Target, a STAS domain-containing protein from Nitrobacteraceae (possibly one domain of a longer protein): MVTTSSALNQTPDRLPQLLDIVQAKDLCDSLIFLIAQGPVRLDASDVERMSTPSAQVMLAAGRAADAAGIDFKIVDASEVFRNGLQDLGLRAEFTKWMV

Starting binder, an antibody Fv with a heavy chain (HC) and a light chain (LC): VH: QVQLQQSGDDLVKPGASVKLSCKASGYTFTRYLMDWIKQRPGQGLEWIGRIIPNNGGTYYNEIFKGKATLTVDISSSTAYIQLSSLSSEDSAVYFCARINILLRTLDYWGQGTSVTVSS VL: DIQMTQSPASLSASVGETVTITCRTSGDVYGRLAWYQQKQGKSPQLLVYNANRLADGVPSRFSGSGSVTQYTLKISSLQPEDFGNYYCQHLTSLSTTFGGGTKVEIK

Predicted complex (target, then binder):
Amino acid sequence: MVTTSSALNQTPDRLPQLLDIVQAKDLCDSLIFLIAQGPVRLDASDVERMSTPSAQVMLAAGRAADAAGIDFKIVDASEVFRNGLQDLGLRAEFTKWMV
Amino acid sequence: QVQLQQSGDDLVKPGASVKLSCKASGYTFTRYLMDWIKQRPGQGLEWIGRIIPNNGGTYYNEIFKGKATLTVDISSSTAYIQLSSLSSEDSAVYFCARINILLRTLDYWGQGTSVTVSS
Amino acid sequence: DIQMTQSPASLSASVGETVTITCRTSGDVYGRLAWYQQKQGKSPQLLVYNANRLADGVPSRFSGSGSVTQYTLKISSLQPEDFGNYYCQHLTSLSTTFGGGTKVEIK
């Protein structure tokens, strides 16, 4: 368990370009795996589309990481990623994970 | 620099077993799943199985159950495949490859290990 | 399990030609399809992921397309270094499946 490490010390895991409805289940499965391995650092620079289900998966993942004491960060977020969170009213919820 | 360094080629007798290694460097070994792939001379790529280094969990292609056994040694960042009851059909190049789970790809591959089963 | 059928199994082409390789899947893979290049005696290398995204460092003459059950890899203006074998691939949390491969040879 990597409970004392910071996610900022890791090579980011790049998010896929499309975080649409179809991708939400795969995203959920992938984030569960990553959180189980320790600190998570996600590169959101390539994100071109984000659906409500995928945004909810990301929110749930961040909350699960916090509850488990696992560092969780989203870096280099694209304009689409940030605007998608804003449009869904989730920008404030994500502020603590975004760098 | 991510690197998967595989063990040297082997010449083995029919009926024997062989254990091949894949040493990972340049990344945190337990954070990535790993696949093993077989390629016979002049043939395509054939998935053998997958290992989860963090807990040793495995998934196998049905046709390799009983033939292949995947393990890891976390302390040395090394994955292993053991092939049992070798026959000529097991003569092949064996690759390890790291999984990029978010993109669903095999992003880094070992150089391959050639196993030749003599008659 | 998703079955993947590549066509053609082989093709011959001259430098400068455009070639197209097809991968058909037995069920919808939702664009989660990758393409690999393998030169003789070497390990496969990722070319395309998510059906149409080029991996880092891959020349723009390579392009991927497709949806649902039919995907293509296009190589425009074929170069001498492009001869070799090409494989499509689908990867799930439980398994990996490869297409049968396409050998691209110099005419």

Structures and outcomes alike were computed, not measured: each verdict on binding comes from scoring the interface of a predicted structure. Numbering runs sequentially along each chain.

The site combined a target loop, Gln10 to Leu18, with helical residues between Val22 and Gln37. Acidic residues (Asp13, Asp26, Asp29) sat among nonpolar ones (Leu15, Val22, Phe33, Leu34), with Glu48 at the edge. In the starting model, the HC lay over Asp13, Phe33, Leu34 and Gln37, while the LC reached Gln17, Val22, Asp26 and Glu48. Each step below edited the parent sequence, meaning the best design so far.

### Step 1: HC position 31 and LC position 30

This step put proline in place of HC Arg31 and aspartate in place of LC Tyr30. Arg31, in CDR-H1, formed a salt bridge with target Asp13, packed on Gln37 and hydrogen-bonded to the backbone of Pro39. Tyr30, in CDR-L1, packed on Val22. Upon these two edits, the complex with the target was predicted to form far less readily, and the parent sequence stayed. The model gave no reliable placement for the variant, so its new contacts cannot be read. Proline has no charge with which to answer Asp13, which may have contributed, but the two edits cannot be separated.

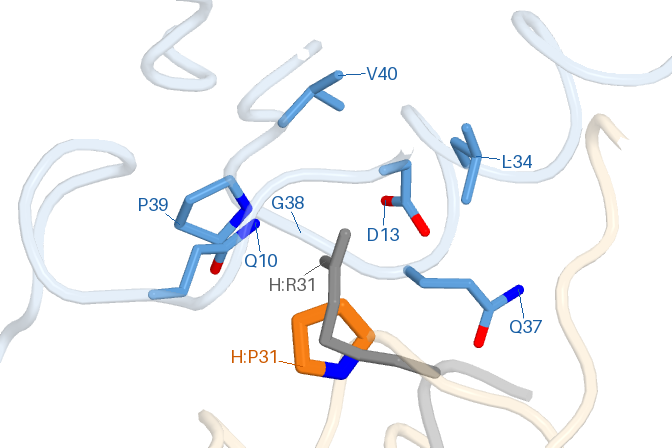
Proline in place of HC Arg31, with the old side chain gray, the new one orange and target residues, including Asp13, Gln37 and Pro39, blue. Here and below, any dashes link polar atoms that lie close in one sampled model; the text counts only contacts that most of the models share.

### Step 2: LC position 30

This step put tryptophan in place of LC Tyr30, which packed on target Val22. Given this single edit, the variant was expected to fall far short of the parent sequence in binding the target, and it was set aside. Again the predicted complex was too uncertain to show contacts. Tryptophan is aromatic like tyrosine but larger, so its bulk may have been hard to fit here.

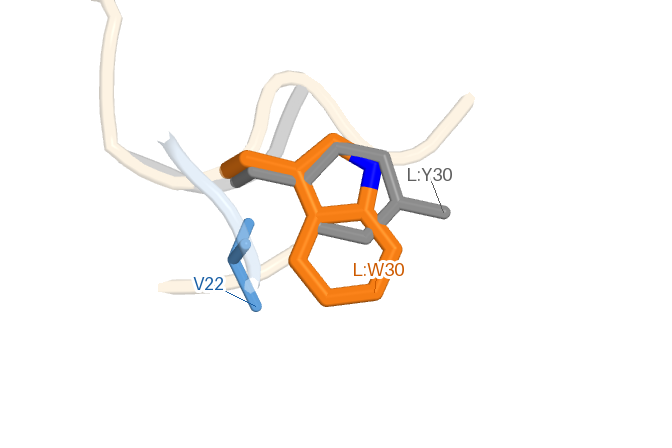
Tryptophan in place of LC Tyr30, near target Val22.

### Step 3: LC position 93

This step put leucine in place of LC Ser93, a CDR-L3 residue with no steady contact to the target. Judged against the parent sequence, the leucine variant's predicted hold on the target was firmer, and leucine was carried forward. Leu93 now packed on target Asp29, while HC Leu102 lost its packing on Ser30. Leucine's larger side chain probably offered contact surface that serine lacked.

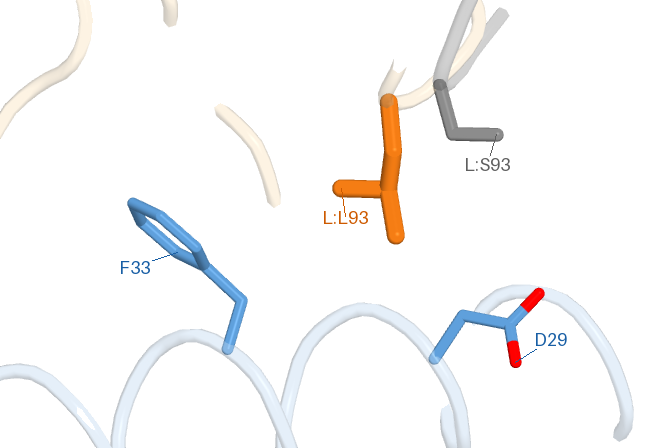
Leucine in place of LC Ser93, with target Asp29 and Phe33.

### Step 4: HC position 101 and LC position 30

This step put phenylalanine in place of HC Ile101 and valine in place of LC Tyr30. Ile101, in CDR-H3, packed on target Ser30 and Leu34, and its backbone hydrogen-bonded to Ser30. Tyr30 packed on Val22. The double variant was a predicted drop, modelled to bind the target far worse, and neither edit was kept. No trustworthy arrangement emerged. Both replacements are nonpolar, so a change of size is a likelier problem than lost polarity at position 101, but the pair hides which edit mattered.

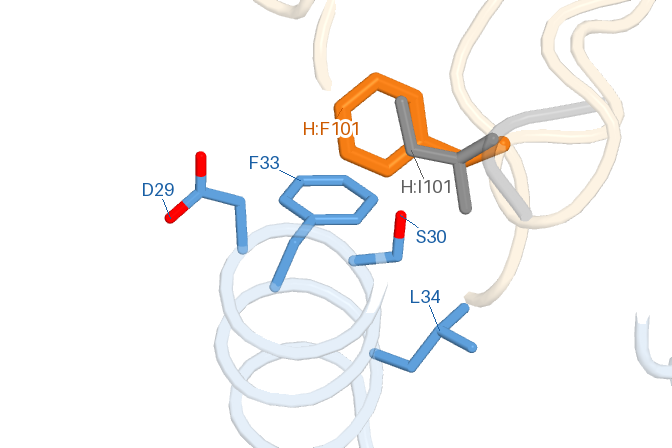
Phenylalanine in place of HC Ile101, with target Asp29, Ser30, Phe33 and Leu34.

### Step 5: HC position 104 and LC position 49

This step put valine in place of HC Arg104 and threonine in place of LC Tyr49. Arg104, in CDR-H3, hydrogen-bonded to the backbone of target Asp26 and to Ser30, and packed on Asp26. Tyr49, a framework residue, hydrogen-bonded to Gln17. Upon this pair of edits, the complex was predicted to form far less readily, and the parent sequence stood. The variant's contacts could not be resolved. Valine's side chain can neither hydrogen-bond nor carry charge, a plausible handicap beside Asp26, though the threonine edit may share the blame.

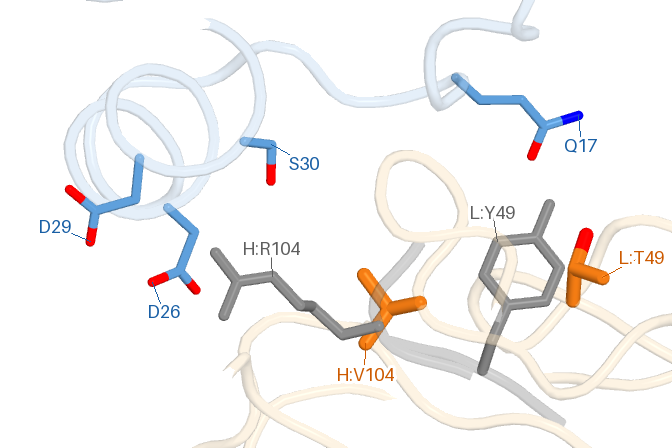
Valine in place of HC Arg104 and threonine in place of LC Tyr49, with target Gln17, Asp26, Asp29 and Ser30.

### Step 6: HC position 31

This step put isoleucine in place of HC Arg31, which in the current parent model packed on target Gln10 and held a salt bridge with Asp13. Given this edit alone, the variant was expected to fall far short of the parent sequence in binding, and Arg31 stayed. The model could not settle on a pose. Isoleucine is uncharged, so loss of the attraction to Asp13 is the likely reason.

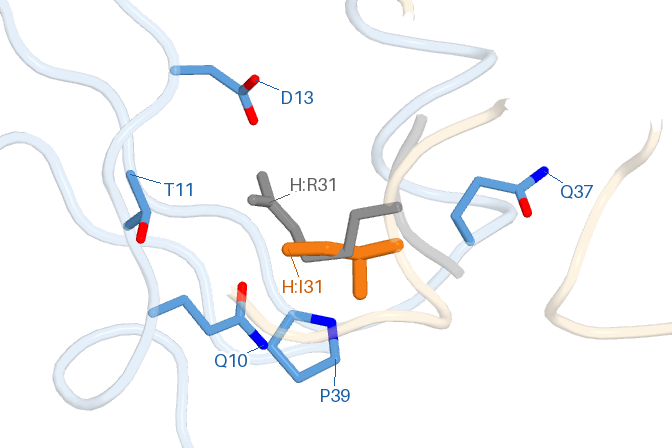
Isoleucine in place of HC Arg31, with target Gln10, Asp13, Gln37 and Pro39 among the residues drawn.

### Step 7: LC positions 30, 49 and 93

This step put phenylalanine in place of LC Tyr30, serine in place of LC Tyr49 and arginine in place of LC Leu93. The old residues packed on target Val22, hydrogen-bonded to Gln17 and packed on Asp29, respectively. Judged against the parent sequence, the triple variant's predicted hold on the target was far looser, and all three edits were dropped. Phe30 still packed on Val22, and its backbone hydrogen-bonded to Gln23, but Ser49 and Arg93 made no steady contact. The whole pose shifted, costing HC Asn54, HC Arg104 and LC Arg53 contacts with Gln37, the Asp26 backbone and Glu48. No single edit can be held responsible.

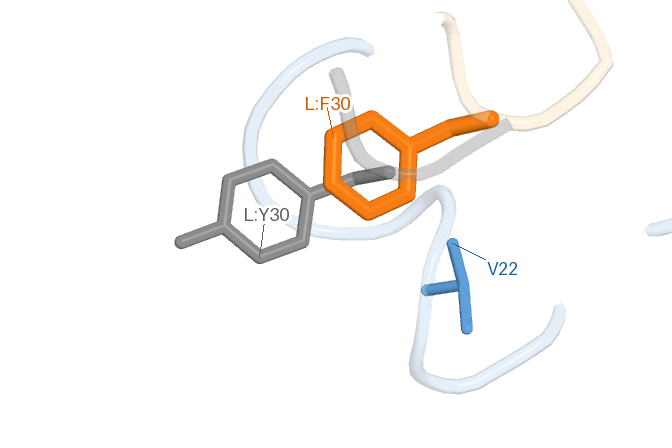
Phenylalanine in place of LC Tyr30, near target Val22.

### Step 8: HC positions 33 and 101, and LC position 32

This step put tyrosine in place of HC Leu33, proline in place of HC Ile101 and leucine in place of LC Arg32. Leu33 packed on target Phe33; Ile101 packed on Ser30 and Leu34, with a backbone hydrogen bond to Ser30. LC Arg32 formed a salt bridge with Asp26, packed on it, and hydrogen-bonded to the backbone of Val22. The triple variant was another predicted drop, modelled to bind the target far worse, so the parent sequence remained. Its interface was not confidently modelled. Leucine's inability to pair with Asp26 may have hurt, but the edits were not tested apart.

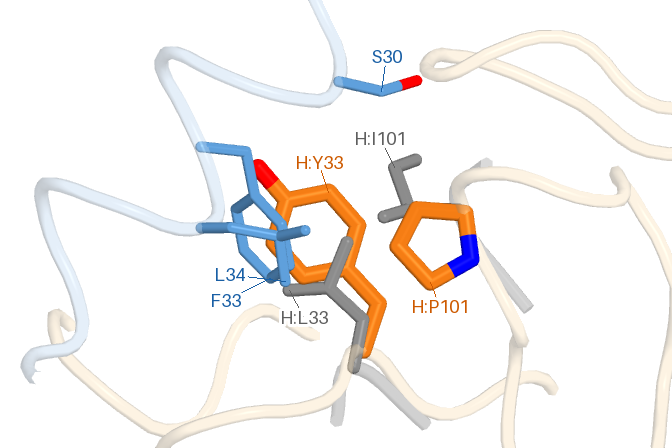
Proline in place of HC Ile101 and tyrosine in place of HC Leu33, with target Ser30, Phe33 and Leu34.

### Step 9: LC position 53

This step put lysine in place of LC Arg53, a CDR-L2 residue that packed on target Gln17 and formed a salt bridge with Glu48. Upon this edit, the complex was predicted to form less readily, and arginine was retained. Lys53 kept both contacts and even gained a hydrogen bond to Gln17, so the contacts do not explain the result.

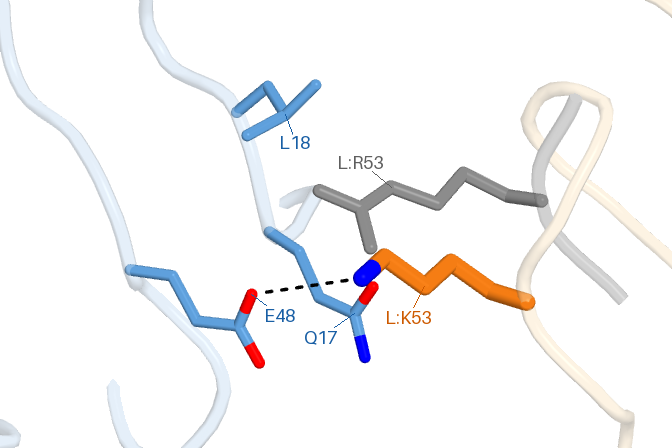
Lysine in place of LC Arg53, with target Gln17, Leu18 and Glu48.

### Step 10: HC position 54

This step put histidine in place of HC Asn54, a CDR-H2 residue that hydrogen-bonded to target Gln37 and packed on it. Given this edit, the variant was expected to fall short of the parent sequence in binding, and asparagine stayed. His54 still packed on Gln37, but its hydrogen bond went to the backbone of Ala36 instead. HC Arg104 also lost its packing on Asp26. The missing hydrogen bond to Gln37 is a reasonable suspect.

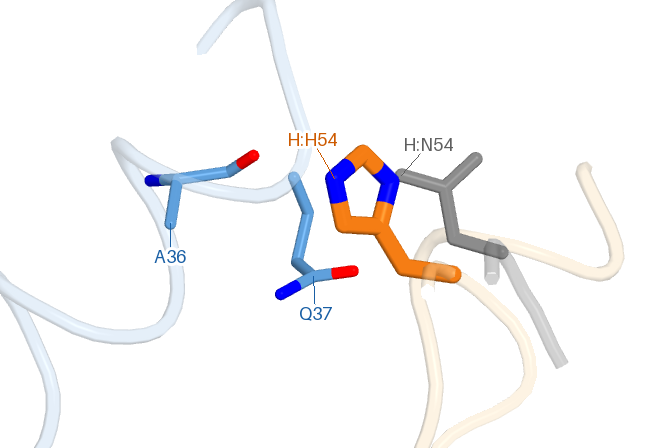
Histidine in place of HC Asn54, with target Ala36 and Gln37.

### Step 11: LC positions 31 and 32

This step put tyrosine in place of LC Gly31 and glutamine in place of LC Arg32. Gly31 had no steady contact; Arg32 paired with target Asp26, packed on it and hydrogen-bonded to the backbone of Val22. Judged against the parent sequence, the double variant's predicted hold was firmer, and both edits were carried forward. Tyr31 packed on Leu18, while Gln32 kept a hydrogen bond to Asp26 without the salt bridge. HC Arg104 no longer packed on Asp26. The new aromatic contact may have outweighed these losses, though the edits were not separated.

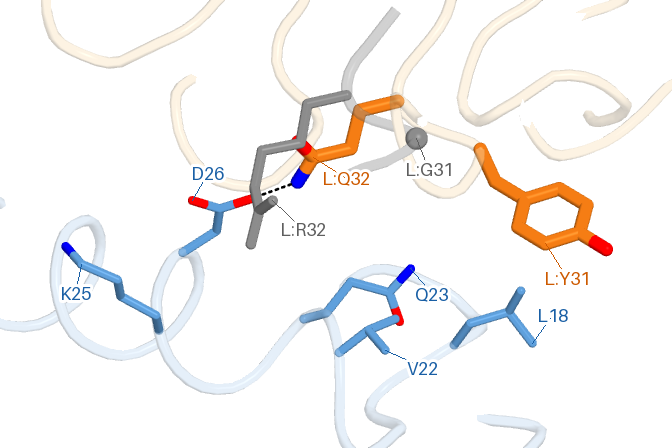
Glutamine in place of LC Arg32 and tyrosine in place of LC Gly31, with target Leu18, Val22 and Asp26 among the residues drawn.

### Step 12: HC position 102 and LC position 93

This step put proline in place of HC Leu102 and glycine in place of LC Leu93. Leu102, in CDR-H3, packed on target Asp13, Arg14, Leu15 and Leu34; Leu93 packed on Asp29. The double variant was a predicted drop, modelled to bind the target far worse, and both leucines stayed. No dependable pose was found. Glycine has no side chain to replace leucine's contact, but how much each edit cost is unknown.

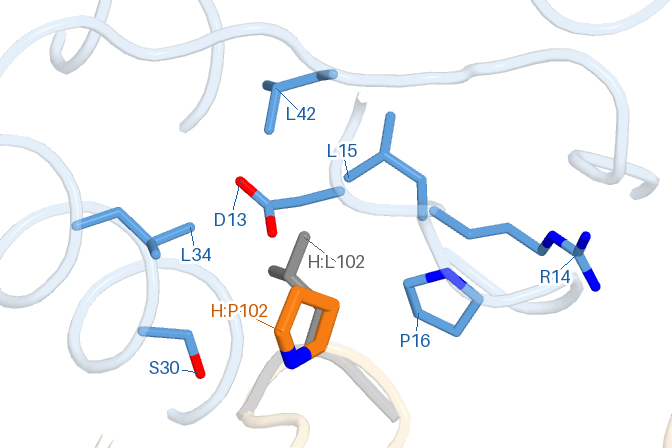
Proline in place of HC Leu102, laid onto the earlier design's pose, with target Asp13, Arg14, Leu15 and Leu34 among the residues drawn.

### Step 13: HC positions 54 and 104

This step put serine in place of HC Asn54 and lysine in place of HC Arg104. Asn54 hydrogen-bonded to target Gln37 and packed on it; Arg104 hydrogen-bonded to the Asp26 backbone and to Ser30. Upon these edits, the complex was predicted to form more readily, and both were carried forward. Ser54 kept the hydrogen bond to Gln37 but not the packing. Lys104 kept the one to Ser30 and formed a salt bridge with Asp26. That charge pairing may have helped, though serine's share is unknown.

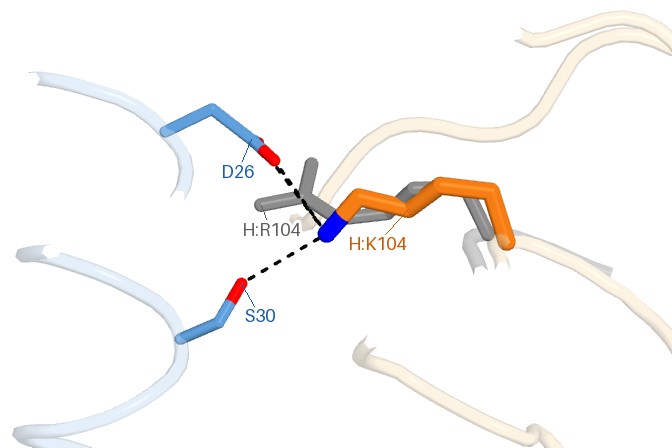
Lysine in place of HC Arg104, with target Asp26 and Ser30.

### Step 14: HC positions 33, 101 and 105

This step put proline in place of HC Leu33, valine in place of HC Ile101 and methionine in place of HC Thr105. Leu33 packed on target Phe33, Ile101 packed on Ser30 and Leu34, and Thr105 had no steady contact. Given these three edits, the variant was expected to surpass the parent sequence in binding, and all were carried forward. Pro33 still packed on Phe33; Val101 packed on Ser30 and Phe33; Met105 touched nothing steadily. LC Asn50 lost its hydrogen bond to Gln17. These contacts do not clearly explain the gain.

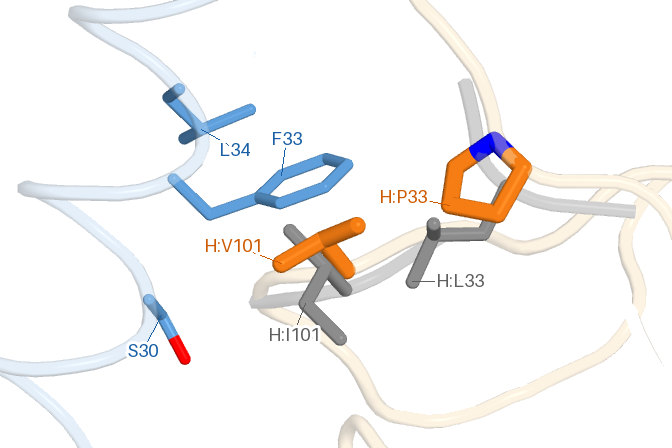
Valine in place of HC Ile101 and proline in place of HC Leu33, with target Ser30, Phe33 and Leu34.

### Step 15: HC position 103

This step put glutamine in place of HC Leu103, a CDR-H3 residue that packed on target Arg14 and Pro16. Judged against the parent sequence, the glutamine variant's predicted hold was neither firmer nor looser, so leucine stayed. Gln103 hydrogen-bonded to the backbone of Arg14 and Leu15, and HC Leu102 gained packing on Leu15. Polar contacts seem to have made up for the lost nonpolar packing.

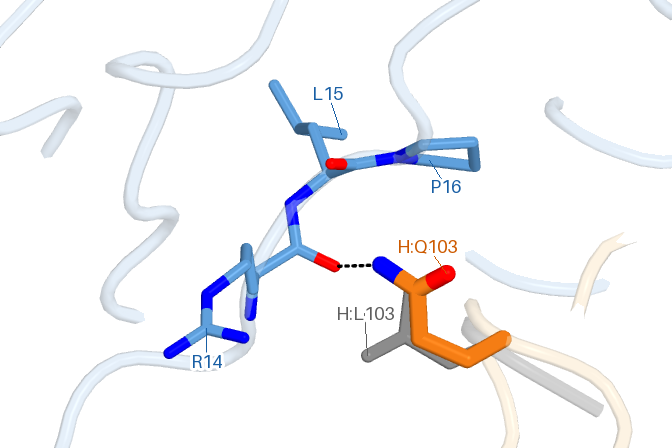
Glutamine in place of HC Leu103, with target Arg14, Leu15 and Pro16.

### Step 16: HC position 54

This step put aspartate in place of HC Ser54, which hydrogen-bonded to target Gln37. The aspartate variant was a predicted drop, modelled to bind the target worse, and serine stayed. Asp54 packed on Gln37 but no longer hydrogen-bonded to it, and that loss probably mattered.

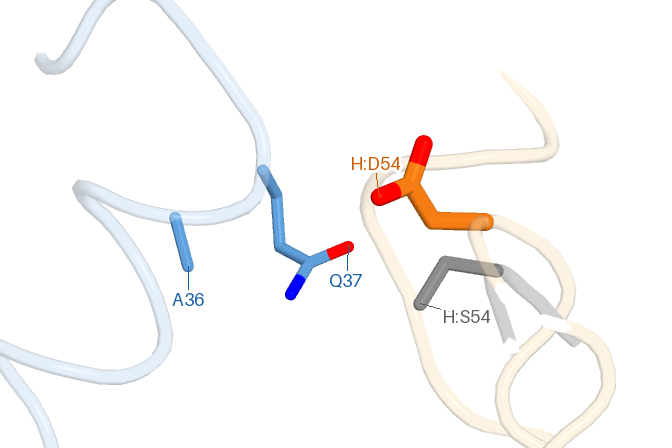
Aspartate in place of HC Ser54, with target Ala36 and Gln37.

### The final design

The best design was the parent sequence left by step 14, predicted to bind far better than the starting one: VH: QVQLQQSGDDLVKPGASVKLSCKASGYTFTRYPMDWIKQRPGQGLEWIGRIIPSNGGTYYNEIFKGKATLTVDISSSTAYIQLSSLSSEDSAVYFCARINVLLKMLDYWGQGTSVTVSS VL: DIQMTQSPASLSASVGETVTITCRTSGDVYYQLAWYQQKQGKSPQLLVYNANRLADGVPSRFSGSGSVTQYTLKISSLQPEDFGNYYCQHLTLLSTTFGGGTKVEIK

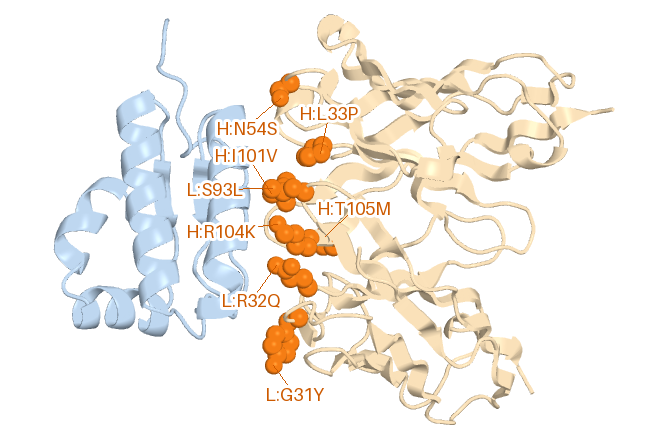
The whole final complex, with the target pale blue, the binder pale orange and the side chains that differ from the start shown as orange spheres.

### What this target wants from a binder

The predictions favored a positive charge facing each of two target acids. HC position 31 wanted arginine for Asp13: isoleucine alone failed badly, as did proline in a pair. HC position 104 suited lysine or arginine near Asp26 and Ser30, while valine failed only alongside another edit.

HC position 54 favored a small polar side chain that hydrogen-bonds to Gln37. Serine arrived with another edit, but histidine and aspartate, each tested alone, lost that bond and scored worse.

Around Phe33 and Leu34, the HC favored modest nonpolar residues: leucine or proline at 33, isoleucine or valine at 101, and leucine at 102. The poor results with tyrosine at 33, phenylalanine or proline at 101, and proline at 102 all came in combinations, so they are cautions rather than proof. Position 103 accepted leucine or glutamine equally.

On the LC, tyrosine at 30 was the safest choice beside Val22. Tryptophan alone was far worse, and aspartate, valine and phenylalanine appeared only in failed combinations. Tyrosine at 31 and glutamine at 32 worked as a pair, reaching Leu18 and Asp26. Arginine at 53 was preferred to lysine for reasons the contacts do not show. Leucine at 93 improved on serine by packing on Asp29, and arginine or glycine there appeared only in failed combinations. The value of tyrosine at 49 remains open, since it was never changed alone.